The starting design is a 120-residue nanobody set against a glutaredoxin family protein from Bacillales.

Target: MENKKITVYFSDYCGHCANLKAWLTKKGVPFKAINTENPEVTKELKKRGVTAVPFTIIEDELTGEKDEIIGFNQKKFENICF

Starting design: QVQLVESGGGLVQAGGSLRLSCAASGSTSGITLMGWYRQAPGKQRELVAAIDSGGIPEYGDFVKGRFTISRGNAKNTVYLQMNSLSVEDTAVYYCAARILRPDGWYPFYWGQGTQVTVSS

Predicted structure:
């Protein structure tokens, strides 16, 4: 976990986003949060083919490898981070 | 840039009480949450109690009303009152602070931990 950078794209009105952020808090996991209500952010995500939140990017700081997760998939987070 | 110092742990008989204290120093202005996490050998770290900048507490499910988190006024200090302790509460208790940085990151800072041991 300690070598992972987690960035979460979220919306304030997204229940799954709130659940993900609460789960990260319970685990004591640092993260960056980017609000998709900013139109520039939504435009960037659309260019990437991402049309749903939460959208999470997990970067391994040692290897530079990135994993992407659409939605709140706790098992996938566990497998990548723990 | 944030240092956290815990105190108040120790050995206590089951049914007893302990009060933990944690003081934050350094660049504390961005703290969004302070609280306590615990870890027993072979187990994952788990939330015990946390209090946000608005004074709203959150507790782990295992607390069941036995513990109370509180914040000192302007001192960036949190206290955890632990009552009705059982052997299952034996763990290292870590103070933690979550900070919002200007670049949008929410890092966690951790204390060194204080041992709580509950004997039957």
């Amino acid at each position: 976990m300690e070598n992972k950078k987690i960035t979460v794209y979220f919306s304030d009105y997204c229940g799954h986003c709130a659940n993900l952020k609460a789960w990260l808090t319970k685990k004591g996991v640092p993260f960056k949060a980017i609000n998709t209500e900013n139109p520039e952010v939504t435009k960037e995500l659309k260019k990437r083919g991402v049309t749903a939140v939460p959208f999470t990017i997990i970067e391994d700081e040692l290897t530079g490898e990135k994993d992407e997760i659409i939605g709140f998939n706790q098992k996938k987070f566990e497998n990548i981070c723990f | 840039q944030v240092q956290l110092v815990e105190s108040g742990g120790g050995l206590v008989q089951a049914g007893g009480s302990l009060r933990l204290s944690c003081a934050a120093s350094g660049s504390t202005s961005g703290i969004t949450l302070m609280g306590w996490y615990r870890q027993a050998p072979g187990k994952q770290r788990e939330l015990v109690a946390a209090i946000d900048s608005g004074g709203i507490p959150e507790y782990g499910d295992f607390v069941k009303g036995r513990f109370t988190i509180s914040r000192g006024n302007a001192k960036n200090t949190v206290y955890l009152q632990m009552n009705s302790l059982s052997v299952e509460d034996t763990a290292v208790y870590y103070c933690a602070a979550r900070i919002l940085r200007p670049d949008g990151w929410y890092p966690f800072y951790w204390g060194q931990g204080t041992q709580v041991t509950v004997s039957s």

All structures and binding outcomes here are computer predictions, not measurements. Residues are numbered sequentially along each chain, without an antibody numbering scheme.

The binder's CDR3 loop lies along a target strand, where G104 and Y106 form backbone hydrogen bonds with target A33 and F31, respectively. Binder W105 rests against target K5, F31 and K32, while binder F108 covers the target loop from G28 to P30. Binder R98 and framework residues Y37, Q44, L47 and W110 meet the target from T25, near a helix end, to G28. Each trial mutates the best binder so far, called the template.

## Trial 1: F108N

F108N replaces the ring lying against target G28, V29 and P30 with a small amide. With this variant, interaction is predicted to be strongly disfavoured. No reliable pose emerges, possibly because asparagine cannot cover the loop as a flat, nonpolar ring does.

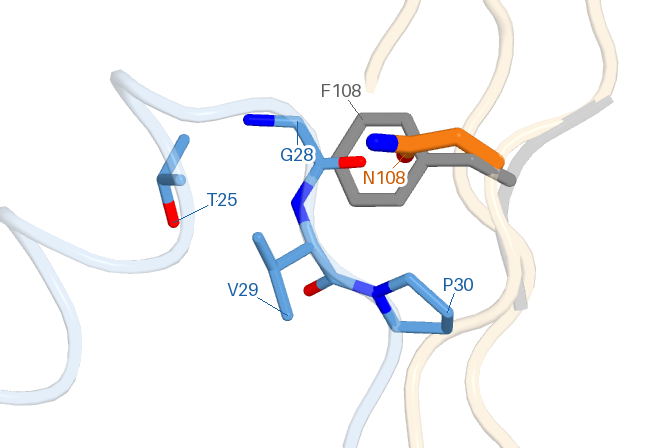
F108N laid onto the template's pose, with the old side chain gray, the new one orange, and target T25, G28, V29 and P30 blue. The close-ups each come from a single predicted structure, whose polar contacts are dashed; the text counts only contacts that most of the models share.

## Trial 2: F108H

F108H offers the same target loop a smaller, more polar ring. Under this mutation, predicted binding is far worse. The binder's placement is uncertain, suggesting that a flat ring alone is insufficient.

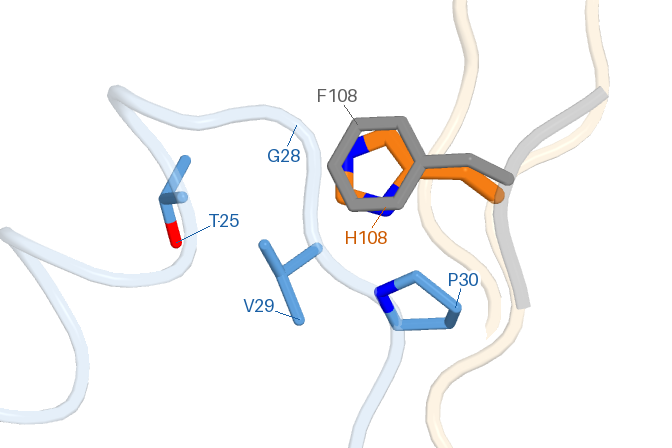
F108H beside target T25, G28, V29 and P30.

## Trial 3: R98H and F108Y

R98H replaces a hydrogen bond partner of target T25, and F108Y adds a hydroxyl to the ring on the target loop. After both, the binder is expected to hold on far more loosely than the template does. There is no dependable pose, and this trial cannot divide the blame.

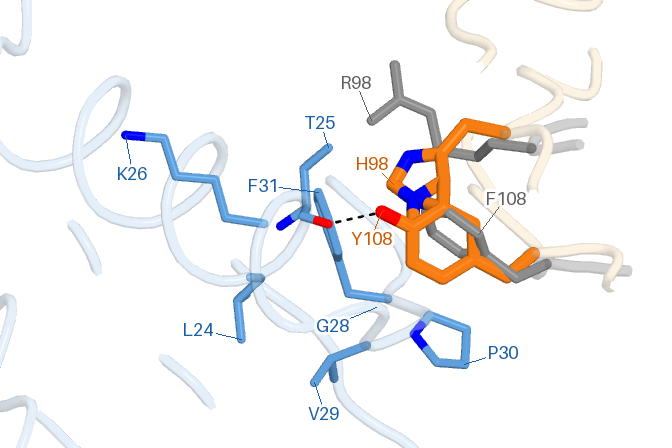
R98H and F108Y near target T25, G28, P30 and F31.

## Trial 4: Y106V

Y106V puts a short, branched side chain where tyrosine touches target F31 and A33. The change seems to hurt predicted binding. The new contacts are uncertain, but valine probably covers less of the strand.

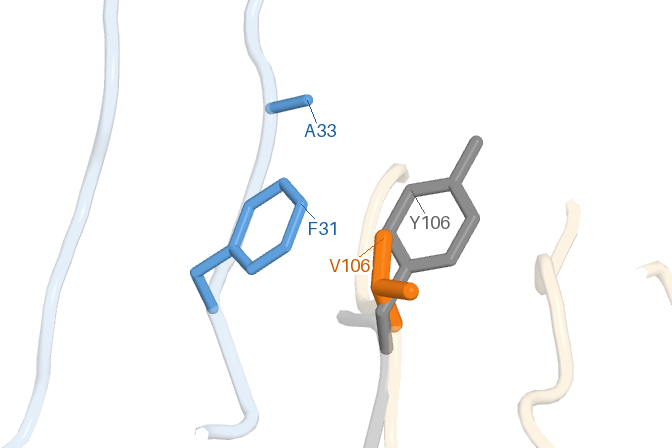
Y106V beside target F31 and A33.

## Trial 5: R98Q

R98Q exchanges the arginine bonded to target T25 for a shorter, neutral amide. With this variant, interaction is predicted to be favoured, and it becomes the template.

Glutamine keeps the hydrogen bond and also nestles against T25. Binder F108 gains contact with target T25 and loses P30, while binder Q44 loses its bond to target K27. A closer fit around the threonine may explain the gain, as may less positive charge beside a lysine-rich helix.

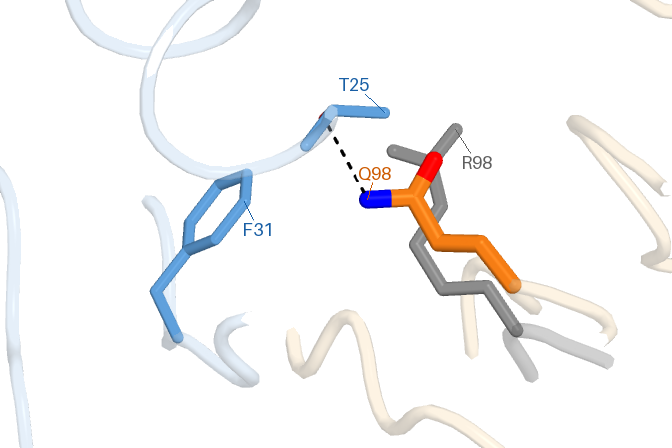
R98Q beside target T25 and F31.

## Trial 6: R101Y

R101Y alters a CDR3 residue with no lasting target contact. Under this mutation, predicted binding is essentially unaffected, and the template stays. Tyrosine also makes no steady contact, which probably explains the result, although binder W105 loses touch with target K5.

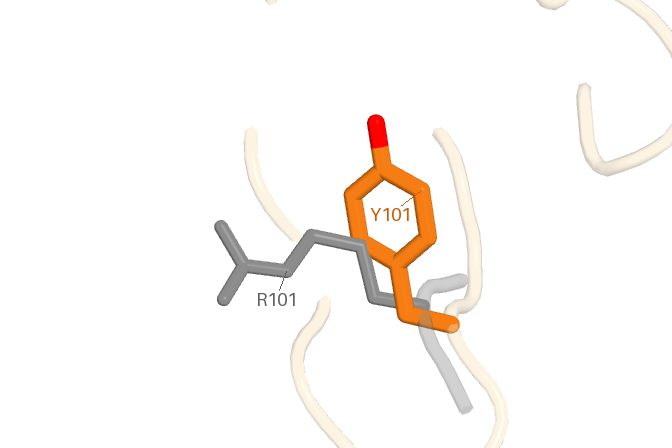
R101Y, with no target residue near enough to draw.

## Trial 7: G104V

G104V adds a side chain where the binder's backbone pairs with target A33. Afterwards, the modelled grip is far looser than the template's. No trustworthy pose is found. The pairing may require a backbone shape or close approach that glycine allows and valine resists.

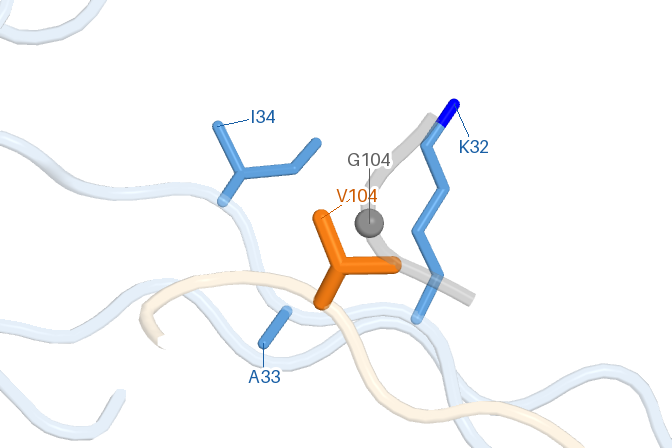
G104V laid onto the template's pose, near target K32, A33 and I34.

## Trial 8: F108Y

F108Y, now alone, adds a hydroxyl to the ring touching target T25, G28 and V29. The change seems to hurt predicted binding badly. The pose is unresolved, but the site may lack room or a hydrogen bond partner for the hydroxyl.

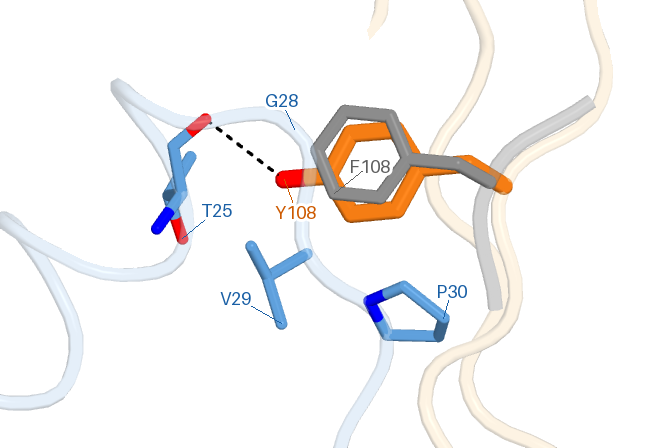
F108Y beside target T25, G28, V29 and P30.

## Trial 9: F108R

F108R replaces that same ring with a flexible, positively charged side chain. With this variant, interaction is predicted to be heavily disfavoured. No clear placement emerges, and a charged group probably substitutes poorly for nonpolar packing.

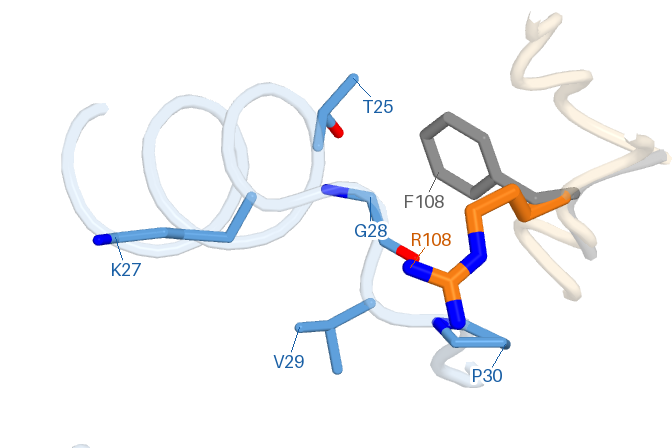
F108R near target T25 and K27 through P30.

## Trial 10: E58I and R101Y

E58I removes a CDR2 salt bridge to target K26, while R101Y again changes a residue without steady contact. Under the pair, predicted binding is better, and both enter the template.

Neither new side chain touches the target consistently, and binder W105 loses contact with target K5. Because R101Y alone makes little difference, the gain probably comes from E58I or from the combination. The contacts do not explain it, but they show that a modelled salt bridge can be dispensable.

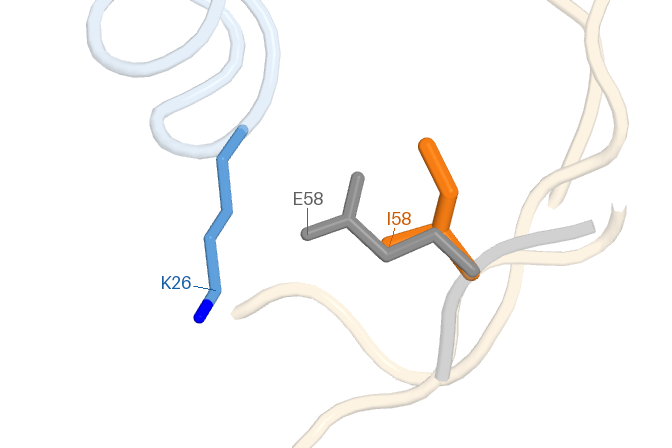
E58I beside target K26.

## Trial 11: Y106F and F108R

Y106F removes the hydroxyl from the ring on target F31 and A33, and F108R replaces the ring on target T25, G28 and V29. After both, the binder is predicted to hold on far more loosely than the template does. Its position is uncertain. F108R, already damaging alone, may be sufficient cause.

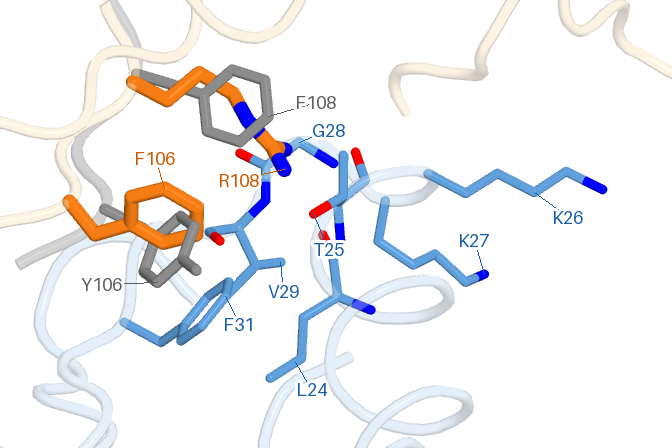
Y106F and F108R laid onto the template's pose, near target T25, G28, V29 and F31.

## Trial 12: Y106R

Y106R puts a positive charge in place of the ring on target F31 and A33. The change seems to hurt predicted binding.

Arginine keeps the backbone bond and packing with target F31, but loses A33 and sits near target K21. Elsewhere, binder D103 gains contact with target K32, and binder Q98 loses its packing against target T25. Repulsion from the lysine and reduced packing plausibly both contribute.

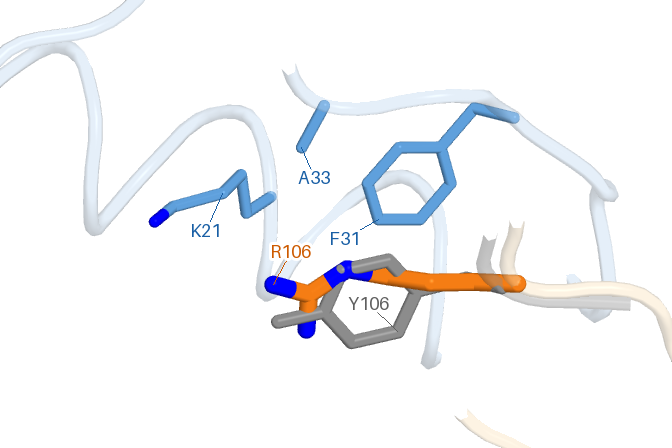
Y106R beside target K21, F31 and A33.

## Trial 13: Q98Y

Q98Y substitutes a bulky ring for the amide that bonds to and rests against target T25. With this variant, interaction is expected to be strongly disfavoured. No reliable pose results, perhaps because a rigid ring cannot adapt to the threonine as glutamine or arginine can.

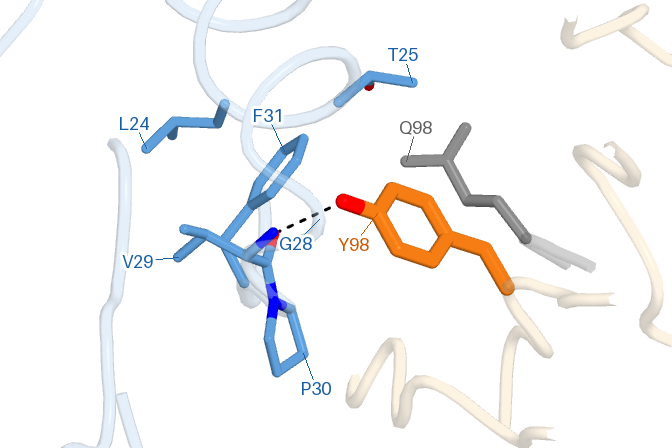
Q98Y near target L24, T25 and G28 through F31.

## Trial 14: Y106P and P107A

Y106P changes the residue whose backbone pairs with target F31, and P107A replaces a proline that only grazes target P30. Under the pair, computed binding is far worse. The new contacts cannot be assigned. Proline lacks the backbone NH used in strand pairing, a possible cause, but neither mutation is tested alone.

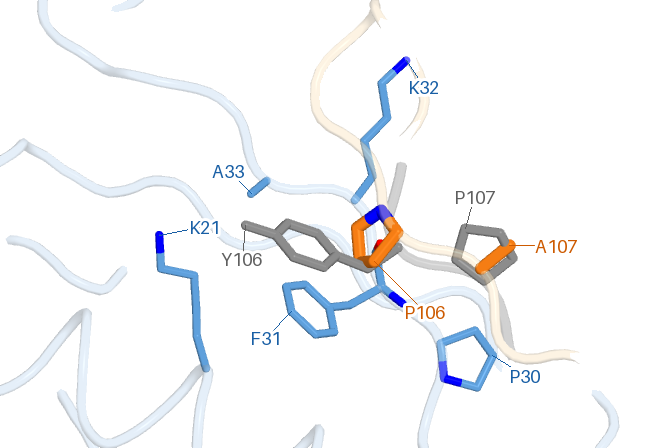
Y106P and P107A laid onto the template's pose, near target K21 and P30 through A33.

## Trial 15: Y106D

Y106D trades the ring on target F31 and A33 for a short acid. Afterwards, the predicted hold is far looser than the template's. The binder finds no convincing pose, suggesting that any attraction to target K21 cannot repay the lost packing.

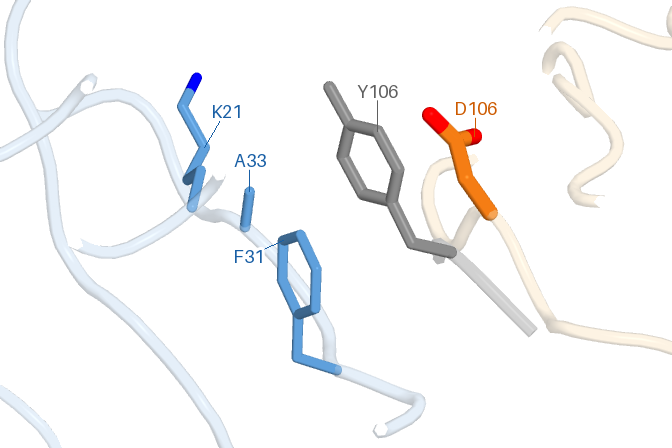
Y106D laid onto the template's pose, near target K21, F31 and A33.

## Trial 16: Y106F

Y106F, now alone, removes only the hydroxyl from that tyrosine. The change seems to hurt predicted binding severely.

Phenylalanine retains the backbone bond and packing with target F31 but loses A33, and binder Q98 no longer packs against target T25. The hydroxyl may help seat the ring. However, valine and arginine also lack it and cost less, so the size of this loss remains unexplained.

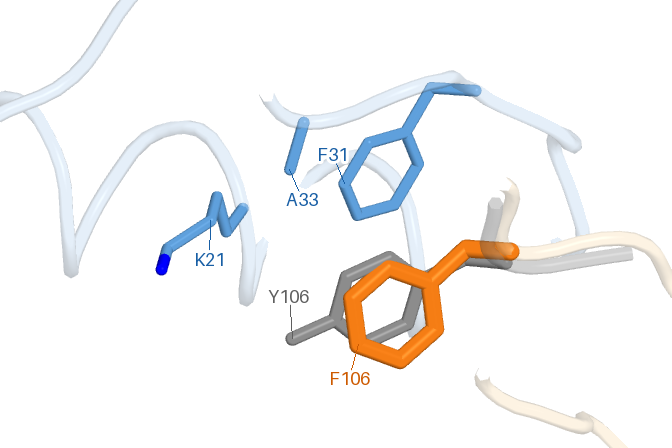
Y106F beside target K21, F31 and A33.

## Trial 17: F108W

F108W enlarges the aromatic group on target T25, G28 and V29. With this variant, interaction is predicted to be sharply disfavoured. The pose is again uncertain. Alongside the other substitutions here, this suggests a site matched to both the size and the nonpolar character of phenylalanine.

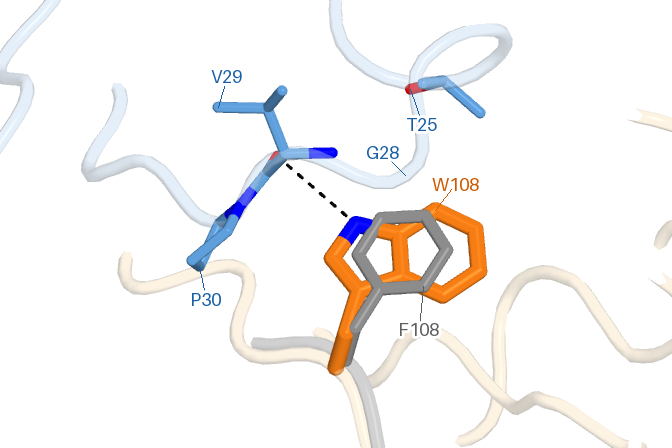
F108W beside target T25, G28, V29 and P30.

## Trial 18: P107I

P107I replaces the proline that grazes target P30 with a branched, nonpolar residue. Under this mutation, predicted binding is far better, and the variant becomes the template.

Isoleucine itself still only brushes P30. However, binder R45 gains a hydrogen bond to the backbone of target G28, and binder W105 regains target K5 while giving up a contact with P30. The benefit is probably indirect: removing proline's backbone constraint may let CDR3 and the framework settle more favourably.

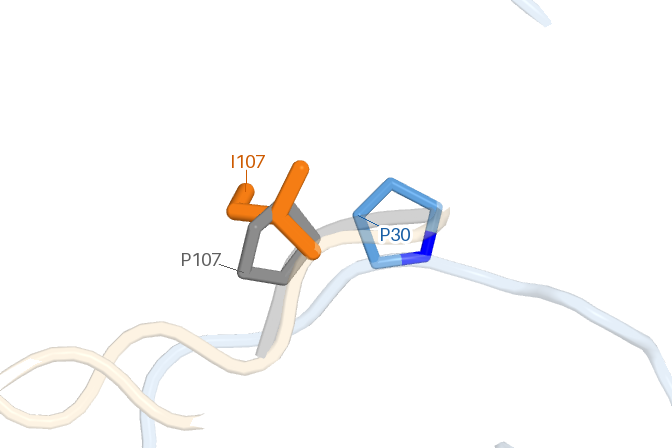
P107I beside target P30.

## What the target wants

The best design carries E58I, R98Q, R101Y and P107I. It has a confidently modelled interface and is predicted to bind far better than the start.

Final design: QVQLVESGGGLVQAGGSLRLSCAASGSTSGITLMGWYRQAPGKQRELVAAIDSGGIPIYGDFVKGRFTISRGNAKNTVYLQMNSLSVEDTAVYYCAAQILYPDGWYIFYWGQGTQVTVSS

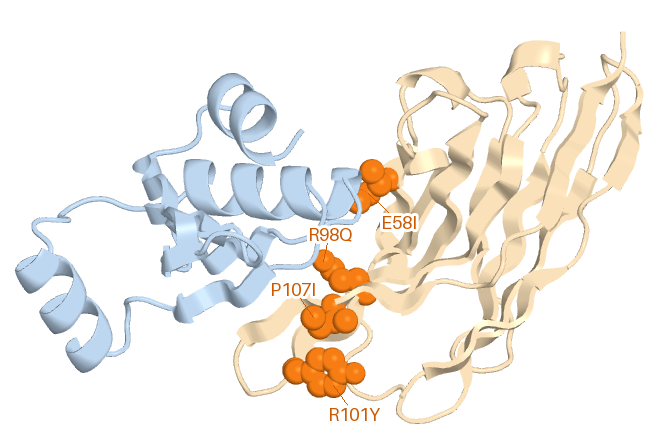
The final complex, with the target pale blue, the binder pale orange and the side chains that differ from the start as orange spheres.

The predictions favour a CDR3 paired with the target strand at F31 and A33, with glycine at binder position 104, tyrosine at 106 and phenylalanine at 108 covering target T25, G28 and V29. Every replacement tried at these positions weakens predicted binding, so even exchanges between tyrosine and phenylalanine are best avoided. Binder W105 and framework Y37, R45, L47 and W110 complete the interface, though their preferences are untested.

Around this core, the predictions favour glutamine at 98 to meet target T25, avoiding a bulky ring there, and isoleucine over proline at 107. They also favour isoleucine at 58 alongside tyrosine at 101, with no need for a salt bridge to target K26.